The target is a G domain-containing protein from Suillineae.

Target sequence: MSTRNIVLFGQTGAGKSSVINLMAGEEIAVTSSGAYTCTMHWKEHSIAFGGYNYNVFDTIGLEEPQLGINEYLEAIVNARNLIMKLNNEGGVDLLLFCVRAGRITATVQSNYRLFHEFLCEKKVPIVLVLTGLEREQNMEDWWGKNNGAFHKYKISVVDHACITSANNLEGRSQQFYKESRQLVRNLVREHIHDRSEGAWKGDEGWFRRFMRKLRELLLGNHTLKKKDINTILTKRCGMPQDAAISLAAQIRQELSQKLSV

Starting nanobody, numbered sequentially along the chain: EVQLQASGGGLVQAGGSLRLSCAASRSISSFLSMGWYRQAPGKQRELVASIFISGNTNYPDSVKGRFAISRDNAENTVYLQMNSLKPEDTAVYYCNTIPTIEEEFWGQGTQVTVSS

A model of the two together, with the target as the first chain:
């Protein structure tokens, strides 16, 4: 039976480990609670349900809002290396974007752009898993009230699930947890197995295309304004705004130093 | 515009060791990332080690504990120490650098063959 590859991403606190445990039906992923270095890691989990096998790649550090430019650039290089690894293992079948229900922030948009638009060039279906909804009367109601924010931030997904990942609750929340397992499993099954296309394998060209645009900005497109550089970094590259401001300043300082020769 | 020259490959028995070298044509002290990749016949190129300007390193599970990447900024060289070699480590090994986000360069390969 062929194995499908899922990339799971989202900020710390979005419930990624708990979503893995939901899909598995058992505790196979540990919840991380502390700050950690911005070193790219992923953990691979083999999960089976519905007669199929899945490899879930839980990303760590790729999606965190990094304040330092070097940590952000390191995370981008590490994400490229994950795509190269997956190309050898059958490609990427599905992006699973974990977001804790609440106000949609620039960080959510940046993570969406990093994984969907930058890494996978919009070519891998992306589904949204909204967590932390155990206190709602009906978990799905959150989507009905709040999906407009995703459209405002130009976050386009092929489907969603509204769930709780909390498994230590009483009463109604325990029922929501059981329902959530089925919702996530159905979300994955419906969007991995109903495709006419095979898994996507990234090519070396996506990273070169991004690097070429940055090189053109660095080497002397003197007609670009500061807002254009920030827009490119935030909207095209998925960079958080604080990192984009720092990188733009660093690029201009480096260009000024090179031109003084 | 970074030239990379990989060397140190060869034939070695299983359990043996090799050290690969990758000499860069200019200073590597500010390079964001240097790495080693390998490609076995019929397979795609895969990462075996990376090292960042921060000193952070990454290894896939298949080589973790057996391979070690290091850099020597004075010699503009990155090394891959390969210990406890197995026949499945047989491949052409390539070094790579990403000096900044806008550039990526690859060296020529060096053949590593591990006999049983």
């Amino acid at each position: 039976m062929s194995t499908r590859n899922i990339v799971l991403f989202g900020q710390t606190g979005a419930g990624k480990s708990s979503v893995i445990n939901l899909m598995a039906g058992e505790e196979i992923a540990v919840t991380s609670s502390g700050a950690y270095t911005c070193t790219m890691h992923w953990k691979e989990h083999s999960i089976a349900f519905g007669g199929y096998n899945y490899n879930v790649f839980d990303t760590i550090g790729l999606e965190e809002p990094q304040l330092g430019i070097n940590e952000y650039l390191e995370a981008i290089v590490n994400a490229r290396n994950l795509i190269m690894k997956l190309n050898n293992e059958g490609g990427v079948d599905l992006l699973l974007f974990c977001v804790r229900a609440g106000r949609i922030t620039a960080t959510v948009q940046s993570n969406y752009r990093l994984f969907h638009e930058f890494l996978c060039e919009k070519k891998v279906p992306i589904v949204l898993v909204l967590t932390g909804l155990e206190r709602e009367q009906n978990m799905e109601d959150w989507w009905g009230k709040n999906n407009g924010a995703f459209h405002k931030y130009k976050i386009s997904v092929v489907d969603h699930a509204c769930i709780t990942s909390a498994n230590n609750l009483e009463g109604r929340s325990q029922q929501f947890y059981k329902e959530s397992r089925q919702l996530v499993r159905n979300l994955v099954r419906e969007h991995i197995h109903d495709r006419s296309e095979g898994a996507w394998k990234g090519d070396e060209g996506w990273f070169r295309r991004f690097m070429r645009k940055l090189r053109e900005l660095l080497l002397g497109n003197h007609t670009l304004k500061k807002k254009d550089i920030n827009t490119i970094l935030t909207k095209r590259c998925g960079m958080p705004q604080d990192a984009a401001i720092s990188l733009a300043a660093q690029i201009r300082q480096e260009l000024s130093q090179k031109l003084s020769v | 515009e970074v030239q990379l020259q990989a060397s140190g490959g060869g034939l070695v028995q299983a359990g043996g060791s090799l050290r690969l070298s990758c000499a860069a044509s200019r200073s590597i002290s500010s390079f964001l990332s240097m790495g080693w990749y390998r490609q076995a016949p019929g397979k795609q190129r895969e990462l075996v080690a990376s090292i960042f300007i921060s000193g952070n390193t990454n290894y896939p599970d298949s080589v973790k504990g057996r391979f070690a990447i290091s850099r020597d900024n004075a010699e503009n060289t990155v090394y891959l120490q390969m210990n406890s070699l197995k026949p499945e480590d047989t491949a052409v090994y390539y070094c790579n650098t990403i000096p900044t986000i806008e550039e990526e360069f690859w060296g020529q390969g060096t053949q590593v063959t591990v006999s049983s």

All structures and binding outcomes here are computed, not measured.

What does E102L + E103W do in the binder's CDR3?

Prediction: The mutant scores above the starting design and becomes the parent. Glu102 lies against the target's Met211 and Arg215, whereas leucine meets Leu214, Arg215 and Ile251 and adds a backbone hydrogen bond to Arg215. Glu103 has no lasting contact, but tryptophan rests on Arg215. Nonpolar side chains probably suit this largely greasy patch, though neither substitution can be credited alone.

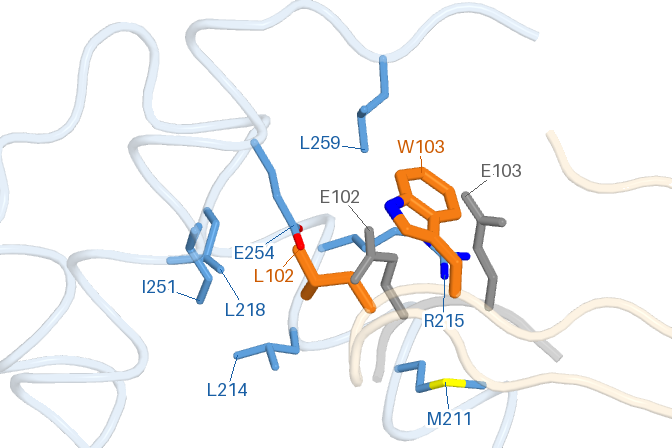
E102L + E103W near target Leu214, Arg215 and Ile251, with old side chains gray, new ones orange and target residues blue. Here and below, any dashes link polar atoms that lie close in one sampled model; the description keeps to bonds found in a majority of the models.

How does I53N + E104R compare with the new parent?

Prediction: It scores far below, with no reliable bound arrangement. In the parent, CDR2's Ile53 touches target Asn70, and CDR3's Glu104 forms a salt bridge with target Arg80. Reversing that charge would replace attraction with repulsion, a plausible cause, although Asn53 may contribute.

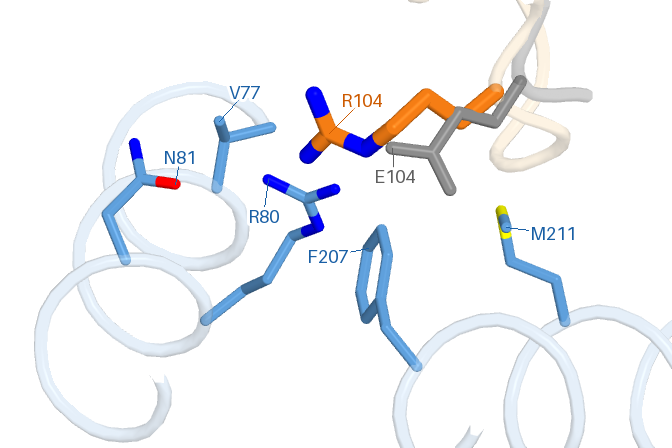
E104R, laid onto the parent's pose, near target Arg80, Phe207 and Met211.

What follows from F52N + L102Q?

Prediction: A large predicted loss, and the model cannot place the binder with confidence. Phe52 in the parent's CDR2 lies across Glu74, Val77 and Asn78 of a target helix, while Leu102 meets Leu214, Arg215 and Ile251. Both become polar amides, which probably cover these surfaces poorly.

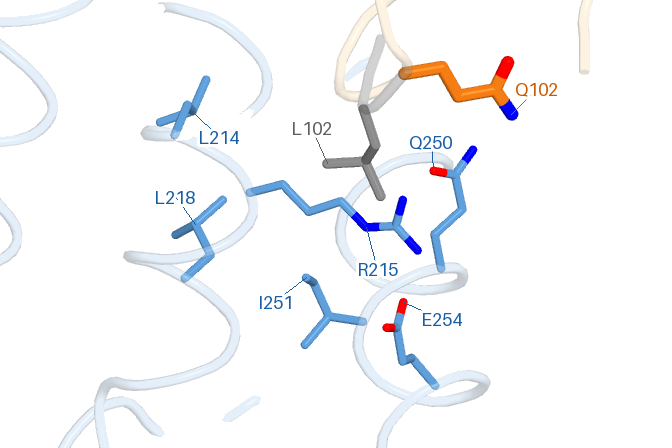
L102Q beside target Leu214, Arg215 and Ile251.

What happens with N56R + N58K in CDR2?

Prediction: Predicted affinity falls sharply, and no dependable complex emerges. The parent's Asn56 and Asn58 hydrogen-bond to target Glu74 and Asn78, respectively. Arginine might seem a natural partner for Glu74, but long, positively charged side chains may not fit together here.

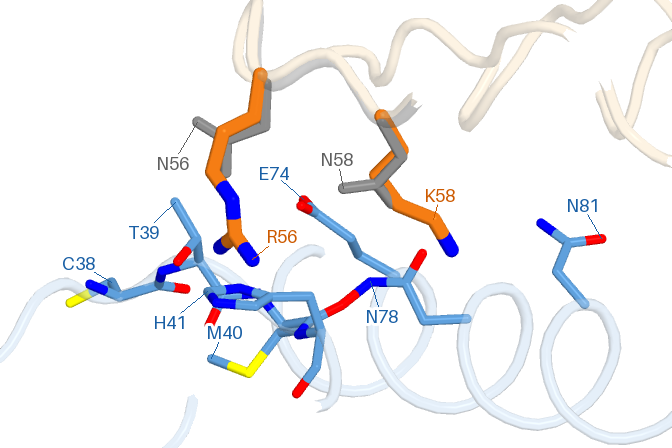
N56R + N58K, laid onto the parent's pose, near target Thr39, Glu74 and Asn78.

What is the effect of I101S in CDR3?

Prediction: The mutant scores about level with the parent, which stays. Ile101 contacts the target's Leu73, Ile76, Phe207 and Leu247, while serine touches Glu254 instead. The binder's Leu102 leaves Ile251 for Leu73 and Met211, perhaps making up for the missing isoleucine.

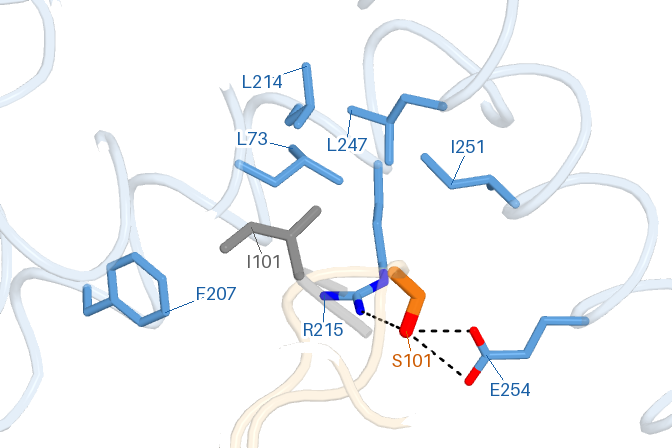
I101S among target Leu73, Phe207, Leu247 and Glu254.

How does N56L + N58I fare?

Prediction: The modelled interaction is essentially unchanged, and the parent is retained. The asparagines' hydrogen bonds to target Glu74 and Asn78 go, but Leu56 settles against target Thr39 and Met40, and Ile58 against His41. The binder's Ser54 also gains a backbone hydrogen bond to Glu74. These new contacts seem to offset the lost ones.

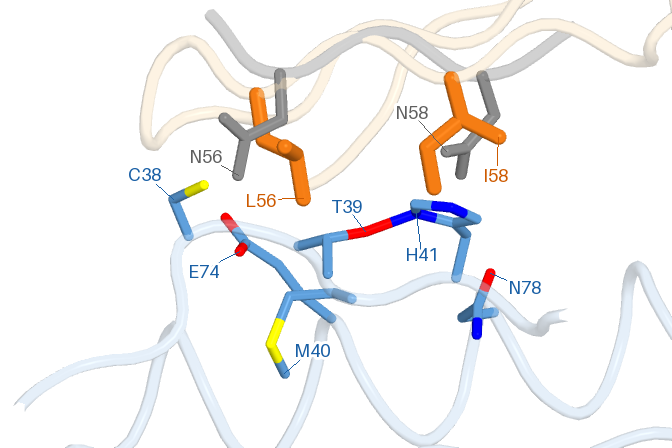
N56L + N58I near target Thr39, Met40, His41 and Glu74.

Where does I53S + T57I in CDR2 leave the design?

Prediction: Predicted affinity rises, and this mutant becomes the parent. Serine gives up Ile53's contact with target Asn70, and position 57 has no persistent contact as either threonine or isoleucine. Elsewhere, framework residues Tyr37, Lys43 and Arg45 gain contacts with target Asn81, Asn88 and Met84, respectively. The effect may be indirect, since contacts at the substituted sites do not explain it.

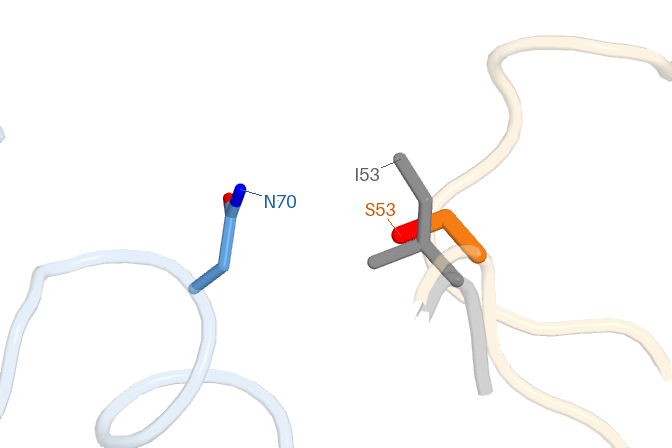
I53S beside target Asn70.

What does P99A do in CDR3?

Prediction: There is no appreciable predicted change, so Pro99 stays. Neither proline nor alanine steadily touches the target, though the binder's Ile98 loses contact with target Phe207. The loop apparently does not depend on proline's rigidity.

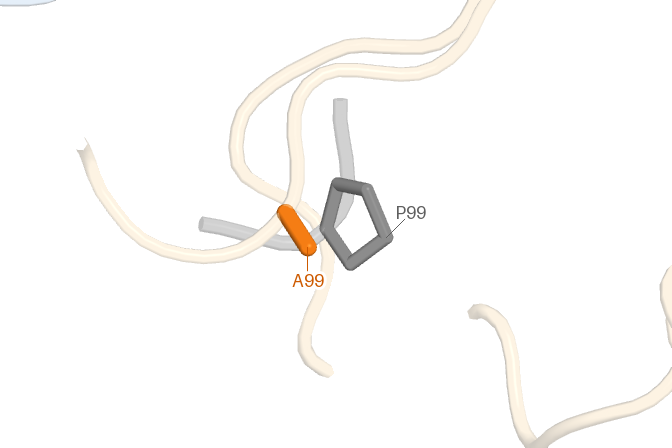
P99A, with no target residue close enough to be drawn.

How does F52G + N56S compare with the parent?

Prediction: It scores far below, and its placement on the target is uncertain. Glycine removes the ring that covers target Glu74, Val77 and Asn78, and the shorter serine may not reach Glu74 as Asn56 does. Either could contribute.

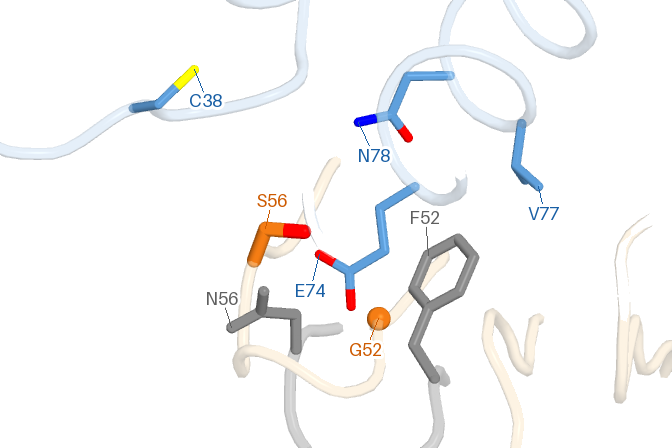
F52G + N56S near target Glu74, Val77 and Asn78.

What about F52I on its own?

Prediction: The predicted loss is large, again without a trustworthy bound structure. This substitution isolates position 52. Isoleucine is hydrophobic too, so the target surface at Glu74, Val77 and Asn78 seems to need phenylalanine's size or flat shape.

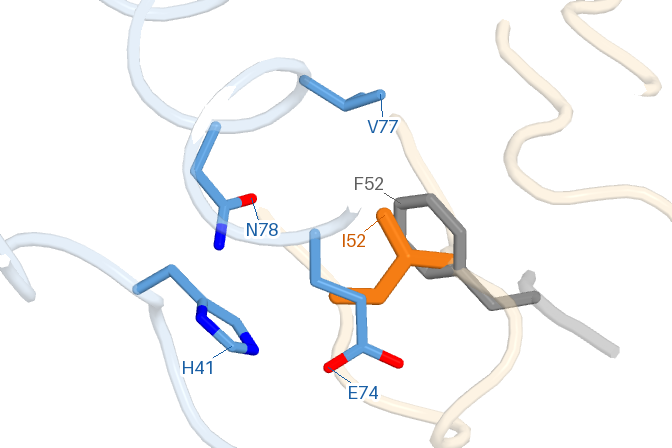
F52I facing target Glu74, Val77 and Asn78.

And what does F52V give?

Prediction: The modelled interaction gets much weaker. Valine keeps the contact with target Glu74 but reaches neither Val77 nor Asn78, and the binder's Asn56 loses its hydrogen bond to Glu74. New contacts from the binder's Leu32 and Ser53 apparently cannot replace what the ring provides.

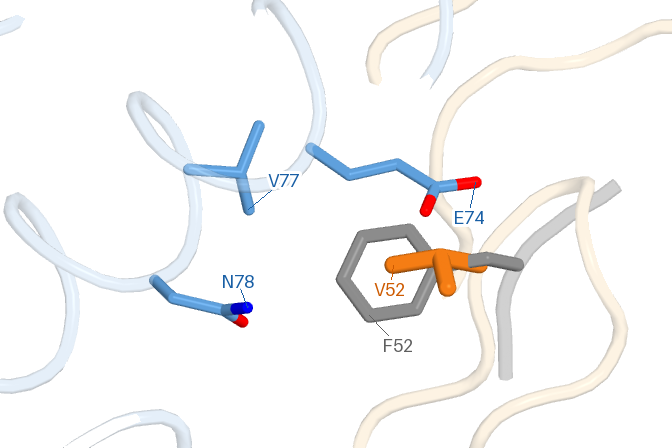
F52V beside target Glu74, Val77 and Asn78.

What is the result of M34Q in CDR1?

Prediction: A predicted gain makes this mutant the parent. Neither methionine nor glutamine holds a contact with the target. However, the binder's Asn58 now lies against Thr39 in a target loop and hydrogen-bonds to its side chain and backbone, while Ile98 slips off target Phe207. Gln34 may adjust how the binder's loops sit, but the contacts do not show how.

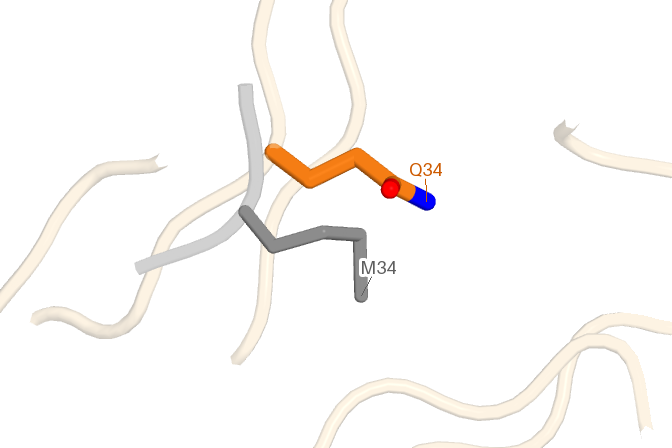
M34Q, with no target residue near enough to be drawn.

How does F52T + I101Y fare?

Prediction: Predicted affinity falls steeply, and the binder shifts on the target. Thr52 keeps none of phenylalanine's contacts. Tyr101 only grazes target Met211, whereas Ile101 rests on Leu73 and Ile76. The binder's Asn58 also loses its hydrogen bond to the backbone of target Thr39. Given the earlier mutants, losing Phe52 could be enough, so tyrosine's own effect is unclear.

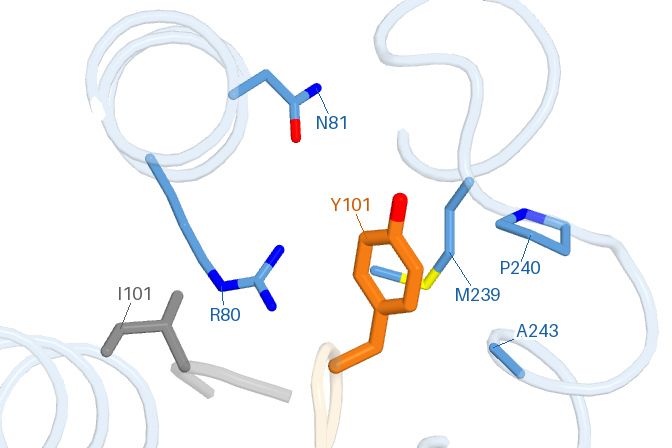
I101Y, with the parent laid onto the new pose, near target Arg80, Asn81 and Met239.

What happens with F52L?

Prediction: The mutant scores far below the parent and binds in a shifted position in the model. Of phenylalanine's target partners, leucine retains Glu74 but loses Val77 and Asn78. The binder's Ser53 and Ser54 gain hydrogen bonds to Glu74, while Asn56 loses its own. Like isoleucine and valine, leucine seems unable to stand in for a broad aromatic face.

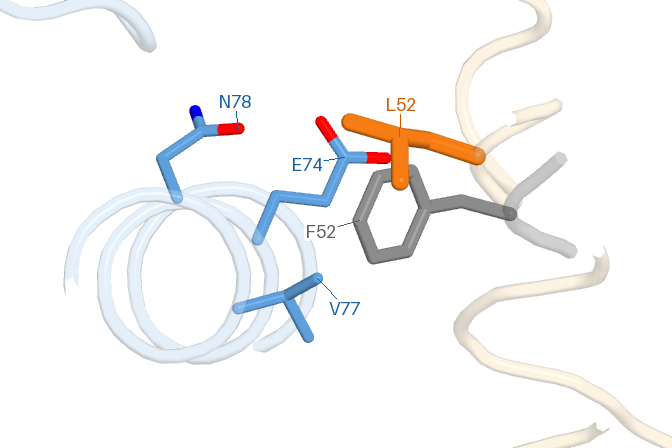
F52L beside target Glu74, Val77 and Asn78.

The best design carries M34Q + I53S + T57I + E102L + E103W. It scores far above the start, with a confidently predicted interface.

Final sequence: EVQLQASGGGLVQAGGSLRLSCAASRSISSFLSQGWYRQAPGKQRELVASIFSSGNINYPDSVKGRFAISRDNAENTVYLQMNSLKPEDTAVYYCNTIPTILWEFWGQGTQVTVSS

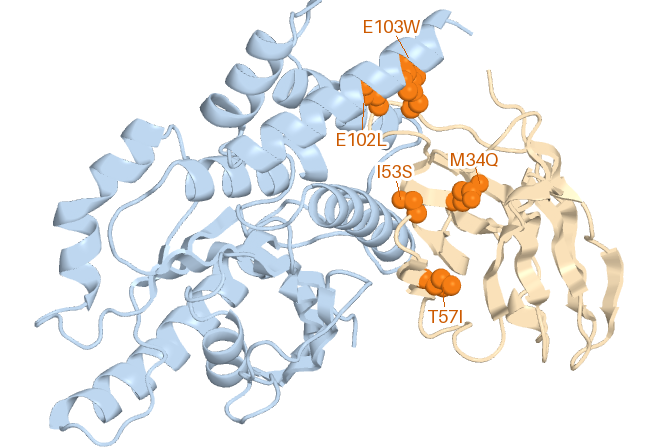
The whole final complex, with the target pale blue, the binder pale orange and side chains that differ from the start as orange spheres.

The predictions favor a binder that covers the target's helical surface from Leu73 to Asn88. The clearest preference is for Phe52 over target Glu74, Val77 and Asn78, since every mutant lacking it scores far lower, though no other aromatic is tried. Around it, the binder's Ser54 and Asn56 hydrogen-bond to Glu74, Asn58 links Asn78 to the Thr39 loop, and framework Tyr37 bonds to Arg80 and Asn81.

In CDR3, the predictions favor acidic Glu104 opposite target Arg80, with hydrophobic Leu102 and Trp103, which end up against target Ile251 and Lys258. Gln34 and the pair Ser53 and Ile57 also help, perhaps indirectly. Alanine at 99, serine at 101, and leucine with isoleucine at 56 and 58 are tolerated without predicted gain. Avoid smaller or aliphatic residues at 52 and paired positive charges at 56 and 58. Arginine at 104 and glutamine at 102 are also suspect, although each is tested only alongside another substitution.